Interviewer: The target is DNA mismatch repair protein MutT from Kaistia, possibly just one domain: MSVIRKNKVVLYATWRGKLLVFREPDFPEYGIQVPGGTMEAGETPVEAARREFSEETGLTAPAVMTLLGEREYRYAPPGGPERQHRRWFFHLALEGEFAESWEQMEMHPDSGGPPIRFALSWLDLPLGEALFGELDAMLDSLPALETAS

The starting minibinder is: MRKLQKIDDRIELFLQFDFNPESYKELFEKFEKLMAQILAVLGDLIEEKYEEFKKEYSGEAKDEMDEFRNKVRELLFEALEIIKEKKEEIEKQ

In silico complex, binder last:
């Protein structure tokens, strides 16, 4: 059997020395995640990063997003097939004022089904815990951050 | 295609986690949440493709697609209602 391949973006949005993270209230087991997702056919990594950021956080990405690098992530669920993610990691240095937490919902106006809910919040850097799926793989590549506000 | 990718991403994430449910009811509740969200995305995708089709076609071809789209939407609504009813049954346990 073949391997399923996806191109993904992973977004480290920082503000005052903190990292923007989310949880899914409907799936608490997923734990802490960062914004990101799969690039569409024909999208550049930058276009996908901007779209995914807006969809999952409700915020507008800054004009400049810094590519930190690329990593490959592989896993195989029981019974296969293997999945390979080519991940493009971006740093988004956010400016302005933000709430301590909020909820973003992906609504489904045509079907009327239940929304996908994202609960956003901020974590101090450096993180005291690992992120699922090696999503923290390039946190050590972030530039020195302004930690005082 | 974005919505198809989102459906696959949601399934992929679900399959990556070991939920280790303590009961059959807990397993059903998690699966029901996933399925309801996936079906909602699928419904939006169907409408998106229908609107794209309408821009390019007219006459008999459009009429046939209208009938097909209406039938698919009816089936999708029925599936969503079944999931909602099952969720309510599980919550009463």

Designer: All effects on binding described here come from predicted structures, not laboratory measurements.

Interviewer: What does E12A+L13I+V41Q do to the binder? E12 forms salt bridges with target K6, K8 and R83, while L13 rests on target Y30 and V41 on target H108.

Designer: It is a large predicted loss, so the starting design remains the baseline. The model finds no reliable placement for this candidate. Removing an acid from a positive cluster is a plausible cause, though the changes can't be separated.

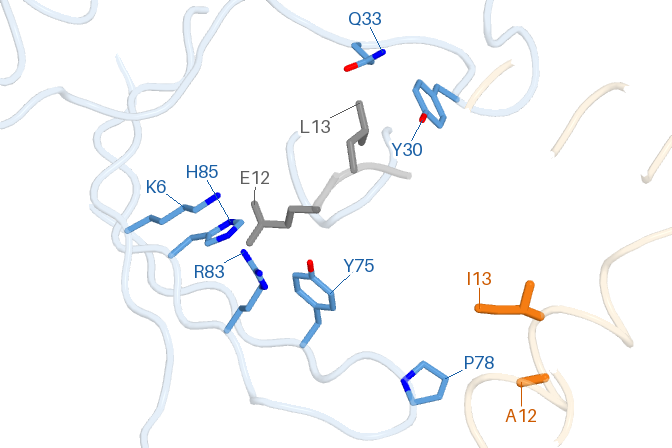
E12A+L13I overlaid on the baseline pose near target K6, Y30 and R83, with old side chains gray, new ones orange and target residues blue. In every panel, a dashed line is a polar contact in that particular model; the description keeps to bonds found in a majority of the models.

Interviewer: And Q5M+A36V? Q5, in the binder's first helix, touches target T38, and A36, in its second, meets target P114.

Designer: That candidate is much less likely to bind, by the model, and its position becomes uncertain. Branched valine may crowd the proline, or the polar glutamine may matter.

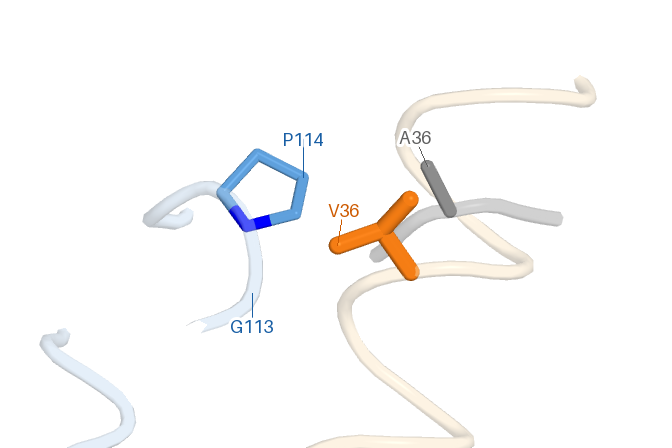
A36V overlaid on the baseline pose beside target G113 and P114.

Interviewer: What about R10N+A36W+D44M? R10 pairs with target E24, A36 meets target P114, and D44 hydrogen-bonds to target H108 and nearby backbone.

Designer: The modelled interaction gets far weaker, with no dependable arrangement. Asparagine cannot keep the salt bridge, and tryptophan probably needs more room than the alanine site offers.

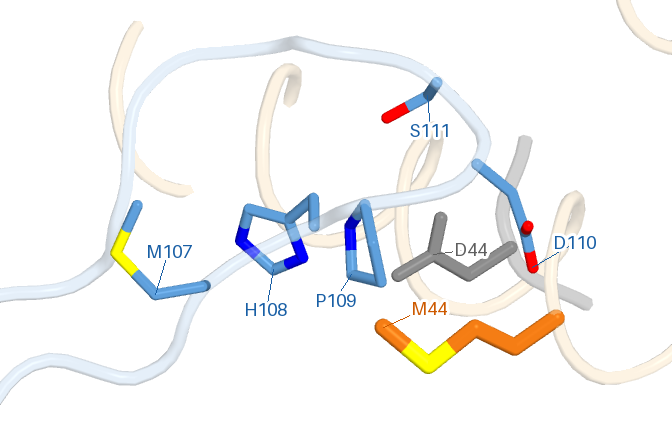
D44M overlaid on the baseline pose near target H108, D110 and S111.

Interviewer: How does R2W+A36I fare? R2 lies against target E40 and the like-charged R51, and A36 against target P114.

Designer: It is a far poorer predicted binder, without a settled position. Any relief of charge repulsion may be outweighed by added bulk at either site.

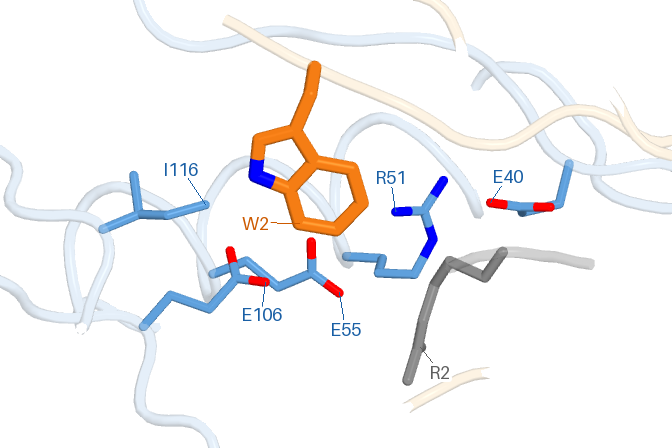
R2W overlaid on the baseline pose near target E40, R51 and E55.

Interviewer: R2F+L34V+A36V changes those same positions, plus L34, which only grazes target F27. What happens?

Designer: It is expected to reduce affinity sharply, and no trustworthy complex emerges. Every candidate enlarging A36 loses, which suggests a tight fit against target P114, although none changes it alone.

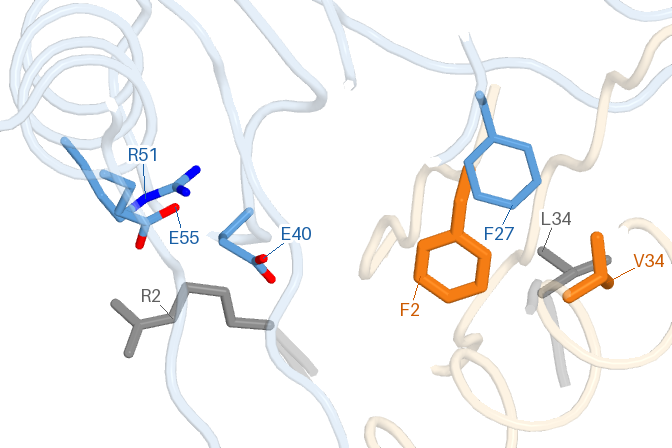
R2F+L34V overlaid on the baseline pose with target F27, E40 and R51.

Interviewer: And K6R+Q37N+A40M? Binder K6 pairs with target E55 and E106. Q37 hydrogen-bonds to target D26 and the P115 backbone, and A40 nestles against target H108 and G113.

Designer: The predicted loss is large, leaving the new contacts unclear. Asparagine may fall short of glutamine's partners, and methionine may crowd the target loop.

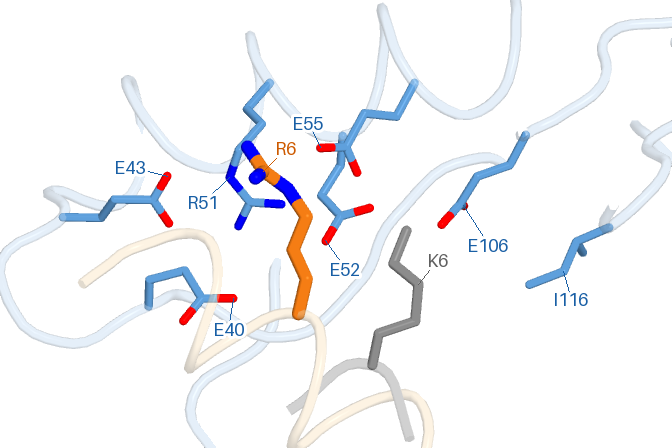
K6R overlaid on the baseline pose near target E52, E55 and E106.

Interviewer: What of Q16V+F17Y+D44E? Q16 hydrogen-bonds to target Y73, F17 lies against target E29, Y30 and F132, and D44 bonds to target H108.

Designer: This is a poorer predicted binder, and the model cannot place it reliably. Valine's inability to make glutamine's hydrogen bond could contribute.

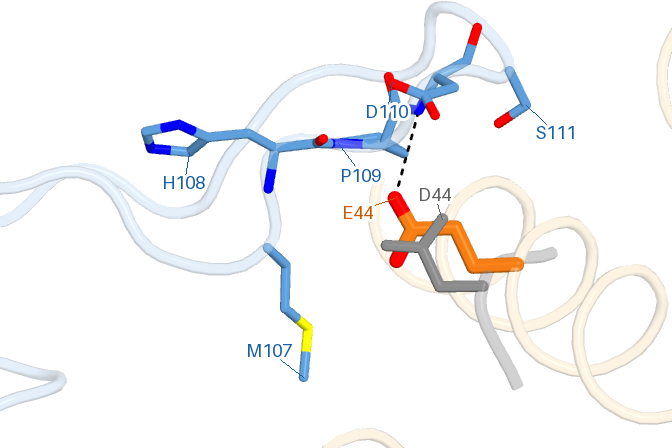
D44E beside target H108, D110 and S111.

Interviewer: How about K30R+K33I, in the second helix? K30 forms a salt bridge with target E29. K33 leans on target D26 and F27 and hydrogen-bonds to the D26 backbone.

Designer: The modelled interaction gets stronger, and this becomes the baseline. R30 keeps the salt bridge and also reaches target F27 and P28. I33 gives up the hydrogen bond but retains the packing, and binder L34 settles against F27. Fuller coverage of that aromatic ring may explain the pair's benefit.

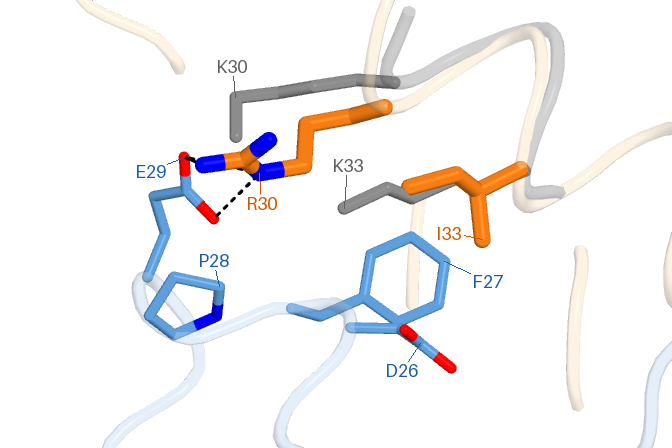
K30R+K33I with target D26, F27, P28 and E29.

Interviewer: From there, what does R30S+I33L+E47D do? R30 and I33 cover the target stretch from D26 to E29, and E47 touches target D110.

Designer: It is expected to reduce affinity greatly. S30 has a hydrogen bond to target E29 in place of the salt bridge and no longer reaches P28. L33 adds contact with target P114, while D47 has no lasting partner. Elsewhere, binder D8 loses target R83. The shorter side chains at 30 and 47 probably sacrifice useful reach.

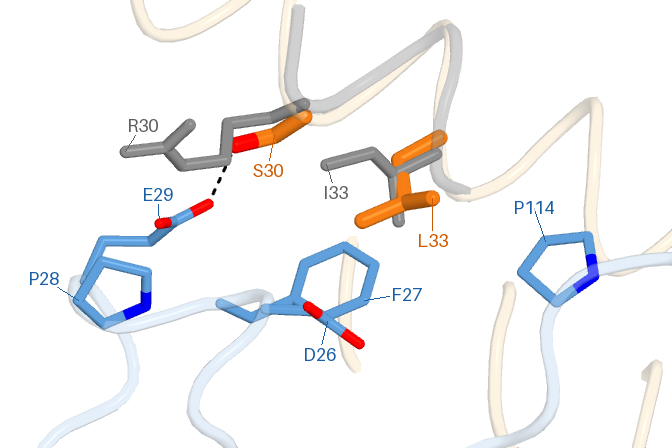
R30S+I33L with target F27, E29 and P114.

Interviewer: And F17H+E81D? In this baseline F17 touches target E29 and Y30, while E81, in the fourth helix, has no consistent target contact.

Designer: The candidate is less likely to bind, by the model. H17 keeps those neighbours, adds target F132 and hydrogen-bonds to the E29 backbone, while D81 stays unengaged. However, binder Q37 loses its bond to target D26, and A40 and V41 leave target H108. Those distant losses may outweigh the local gains.

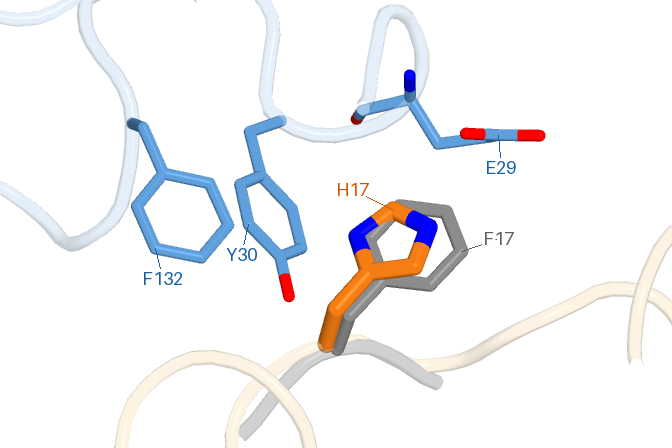
F17H beside target E29, Y30 and F132.

Interviewer: What happens with D9N+E47H? D9 forms salt bridges with target K6 and K8 and hydrogen-bonds to T38, while E47 rests on target D110.

Designer: The modelled interaction weakens greatly, with no clear docking position. Asparagine is about aspartate's size but neutral, so I suspect the lost charge, without excluding the histidine.

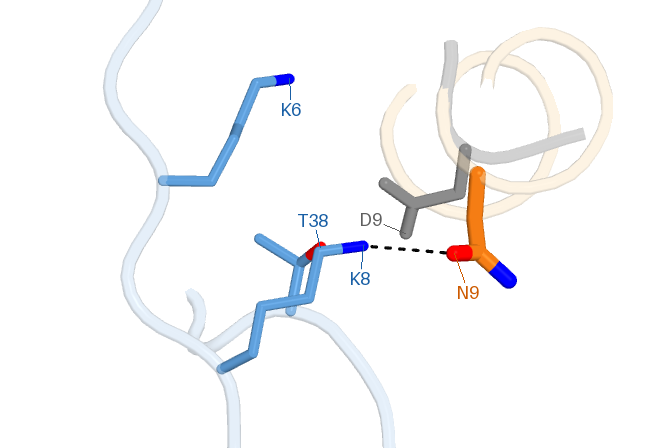
D9N with target K6, K8 and T38.

Interviewer: What about R2M+E12R+L13F? R2 now pairs with target E40 and E55, E12 with target K6, K8 and R83, and L13 contacts target Y30 and F132.

Designer: It is a much poorer predicted binder, lacking a reliable orientation. Arginine at 12 would face positive charges, making repulsion likely, and methionine cannot replace R2's salt bridges.

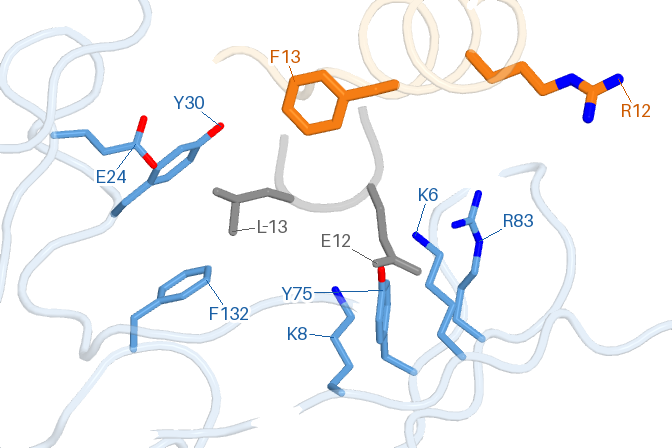
E12R+L13F overlaid on the baseline pose near target K6, K8, Y30 and R83.

Interviewer: And R10Q+Q16E+F31L? R10 engages target E24 and I116, Q16 meets target Y73, Y75 and F132, and F31 has no regular target partner.

Designer: That brings a large predicted loss and no credible placement. Losing the R10 salt bridge or putting a charge among aromatic rings could be responsible, and F31L might disturb the binder's own packing.

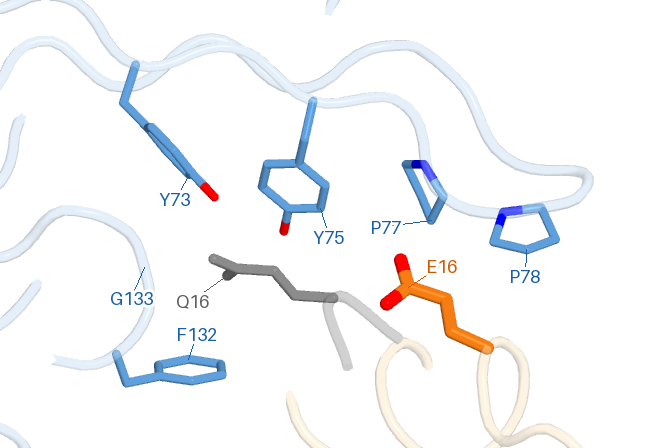
Q16E overlaid on the baseline pose near target Y73, Y75 and F132.

Interviewer: How does K6Y+Q37K do? Binder K6 pairs with target E106, while Q37 bonds to target D26 and the P115 backbone and touches I116.

Designer: By the model, it is far less likely to bind. Y6 hydrogen-bonds to target E106, and K37 takes over the salt bridge and contacts target P114, leaving glutamine's former partners. Binder L34 and A40 also lose packing. The new bonds apparently fail to compensate for a less snug second helix.

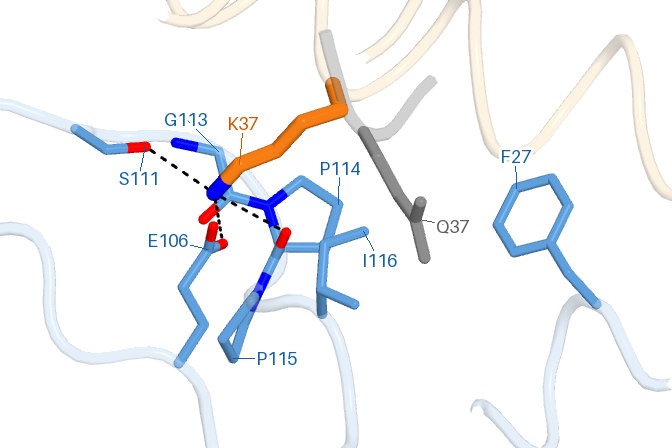
Q37K with target E106, P114, P115 and I116.

Interviewer: What of D8N+L13D? D8 forms salt bridges with target K6 and R83, and L13 sits against target Y30 and F132.

Designer: Predicted affinity drops steeply, and the complex is too uncertain to read contacts from. Neutralizing an acid beside positive residues and adding one against aromatic rings could both be costly.

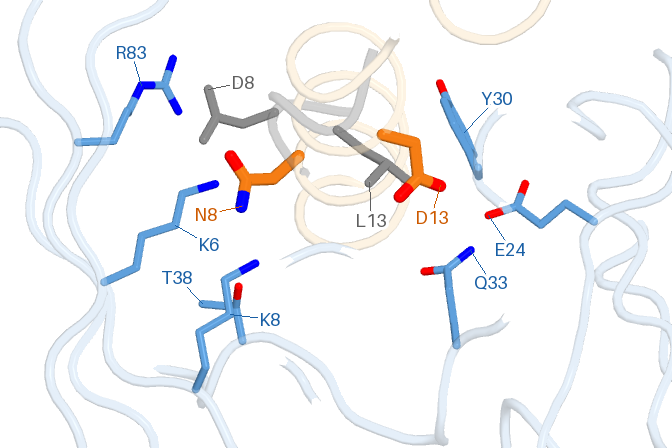
D8N+L13D overlaid on the baseline pose near target K6, Y30 and R83.

Interviewer: And D8E+F17H+I38V? D8 pairs with target K6 and R83, F17 touches target E29 and Y30, and I38 makes no sustained target contact.

Designer: This is a large predicted gain, and it becomes the baseline. E8 keeps only the salt bridge to target K6, H17 lies against target Y30 and F132, and V38 remains unengaged. Binder K6 gains salt bridges to target E52 and E55, and binder D18 meets target P78, although E12 loses contacts, including its bridge to target K8. A small shift toward the acidic patch may help. F17H also appears in a losing candidate, so it cannot simply take the credit, and the contacts don't reveal which change matters.

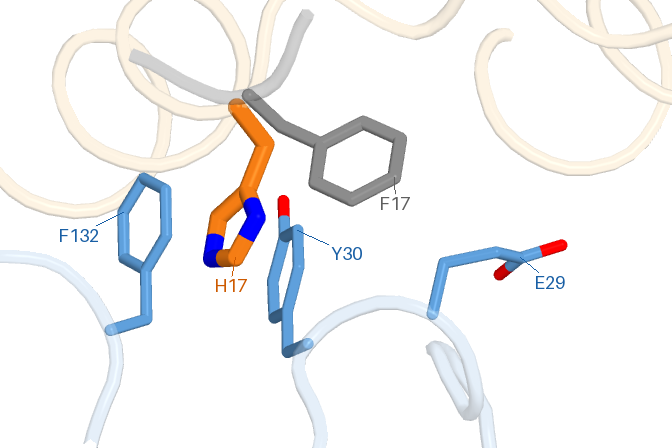
F17H with target E29, Y30 and F132.

Interviewer: Which design is best overall?

Designer: The one carrying D8E+F17H+K30R+K33I+I38V, a far better predicted binder than the start, with a confidently modelled interface: MRKLQKIEDRIELFLQHDFNPESYKELFERFEILMAQVLAVLGDLIEEKYEEFKKEYSGEAKDEMDEFRNKVRELLFEALEIIKEKKEEIEKQ

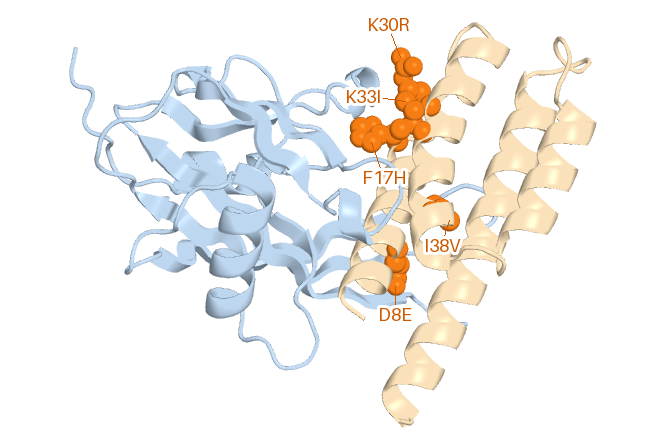
The whole final complex, with the target pale blue, the binder pale orange and side chains differing from the start as orange spheres.

Interviewer: What does this target want from a binder?

Designer: The predictions favor a first helix with matching charges: acids at 8, 9 and 12 facing target K6 and R83, and positive residues at 2, 6 and 10 facing the target's glutamates. Leucine at 13, phenylalanine at 14, glutamine at 16 and a ring at 17 meet the target's aromatic residues.

On the second helix, they favor arginine at 30 together with isoleucine at 33 around target F27, a small alanine at 36 against target P114, and glutamine at 37 reaching the target's P115 backbone.

They disfavor neutralizing or reversing those charges, adding bulk at 36, and putting acids at 13 or 16. Since every candidate combines changes, each single-position preference remains an inference.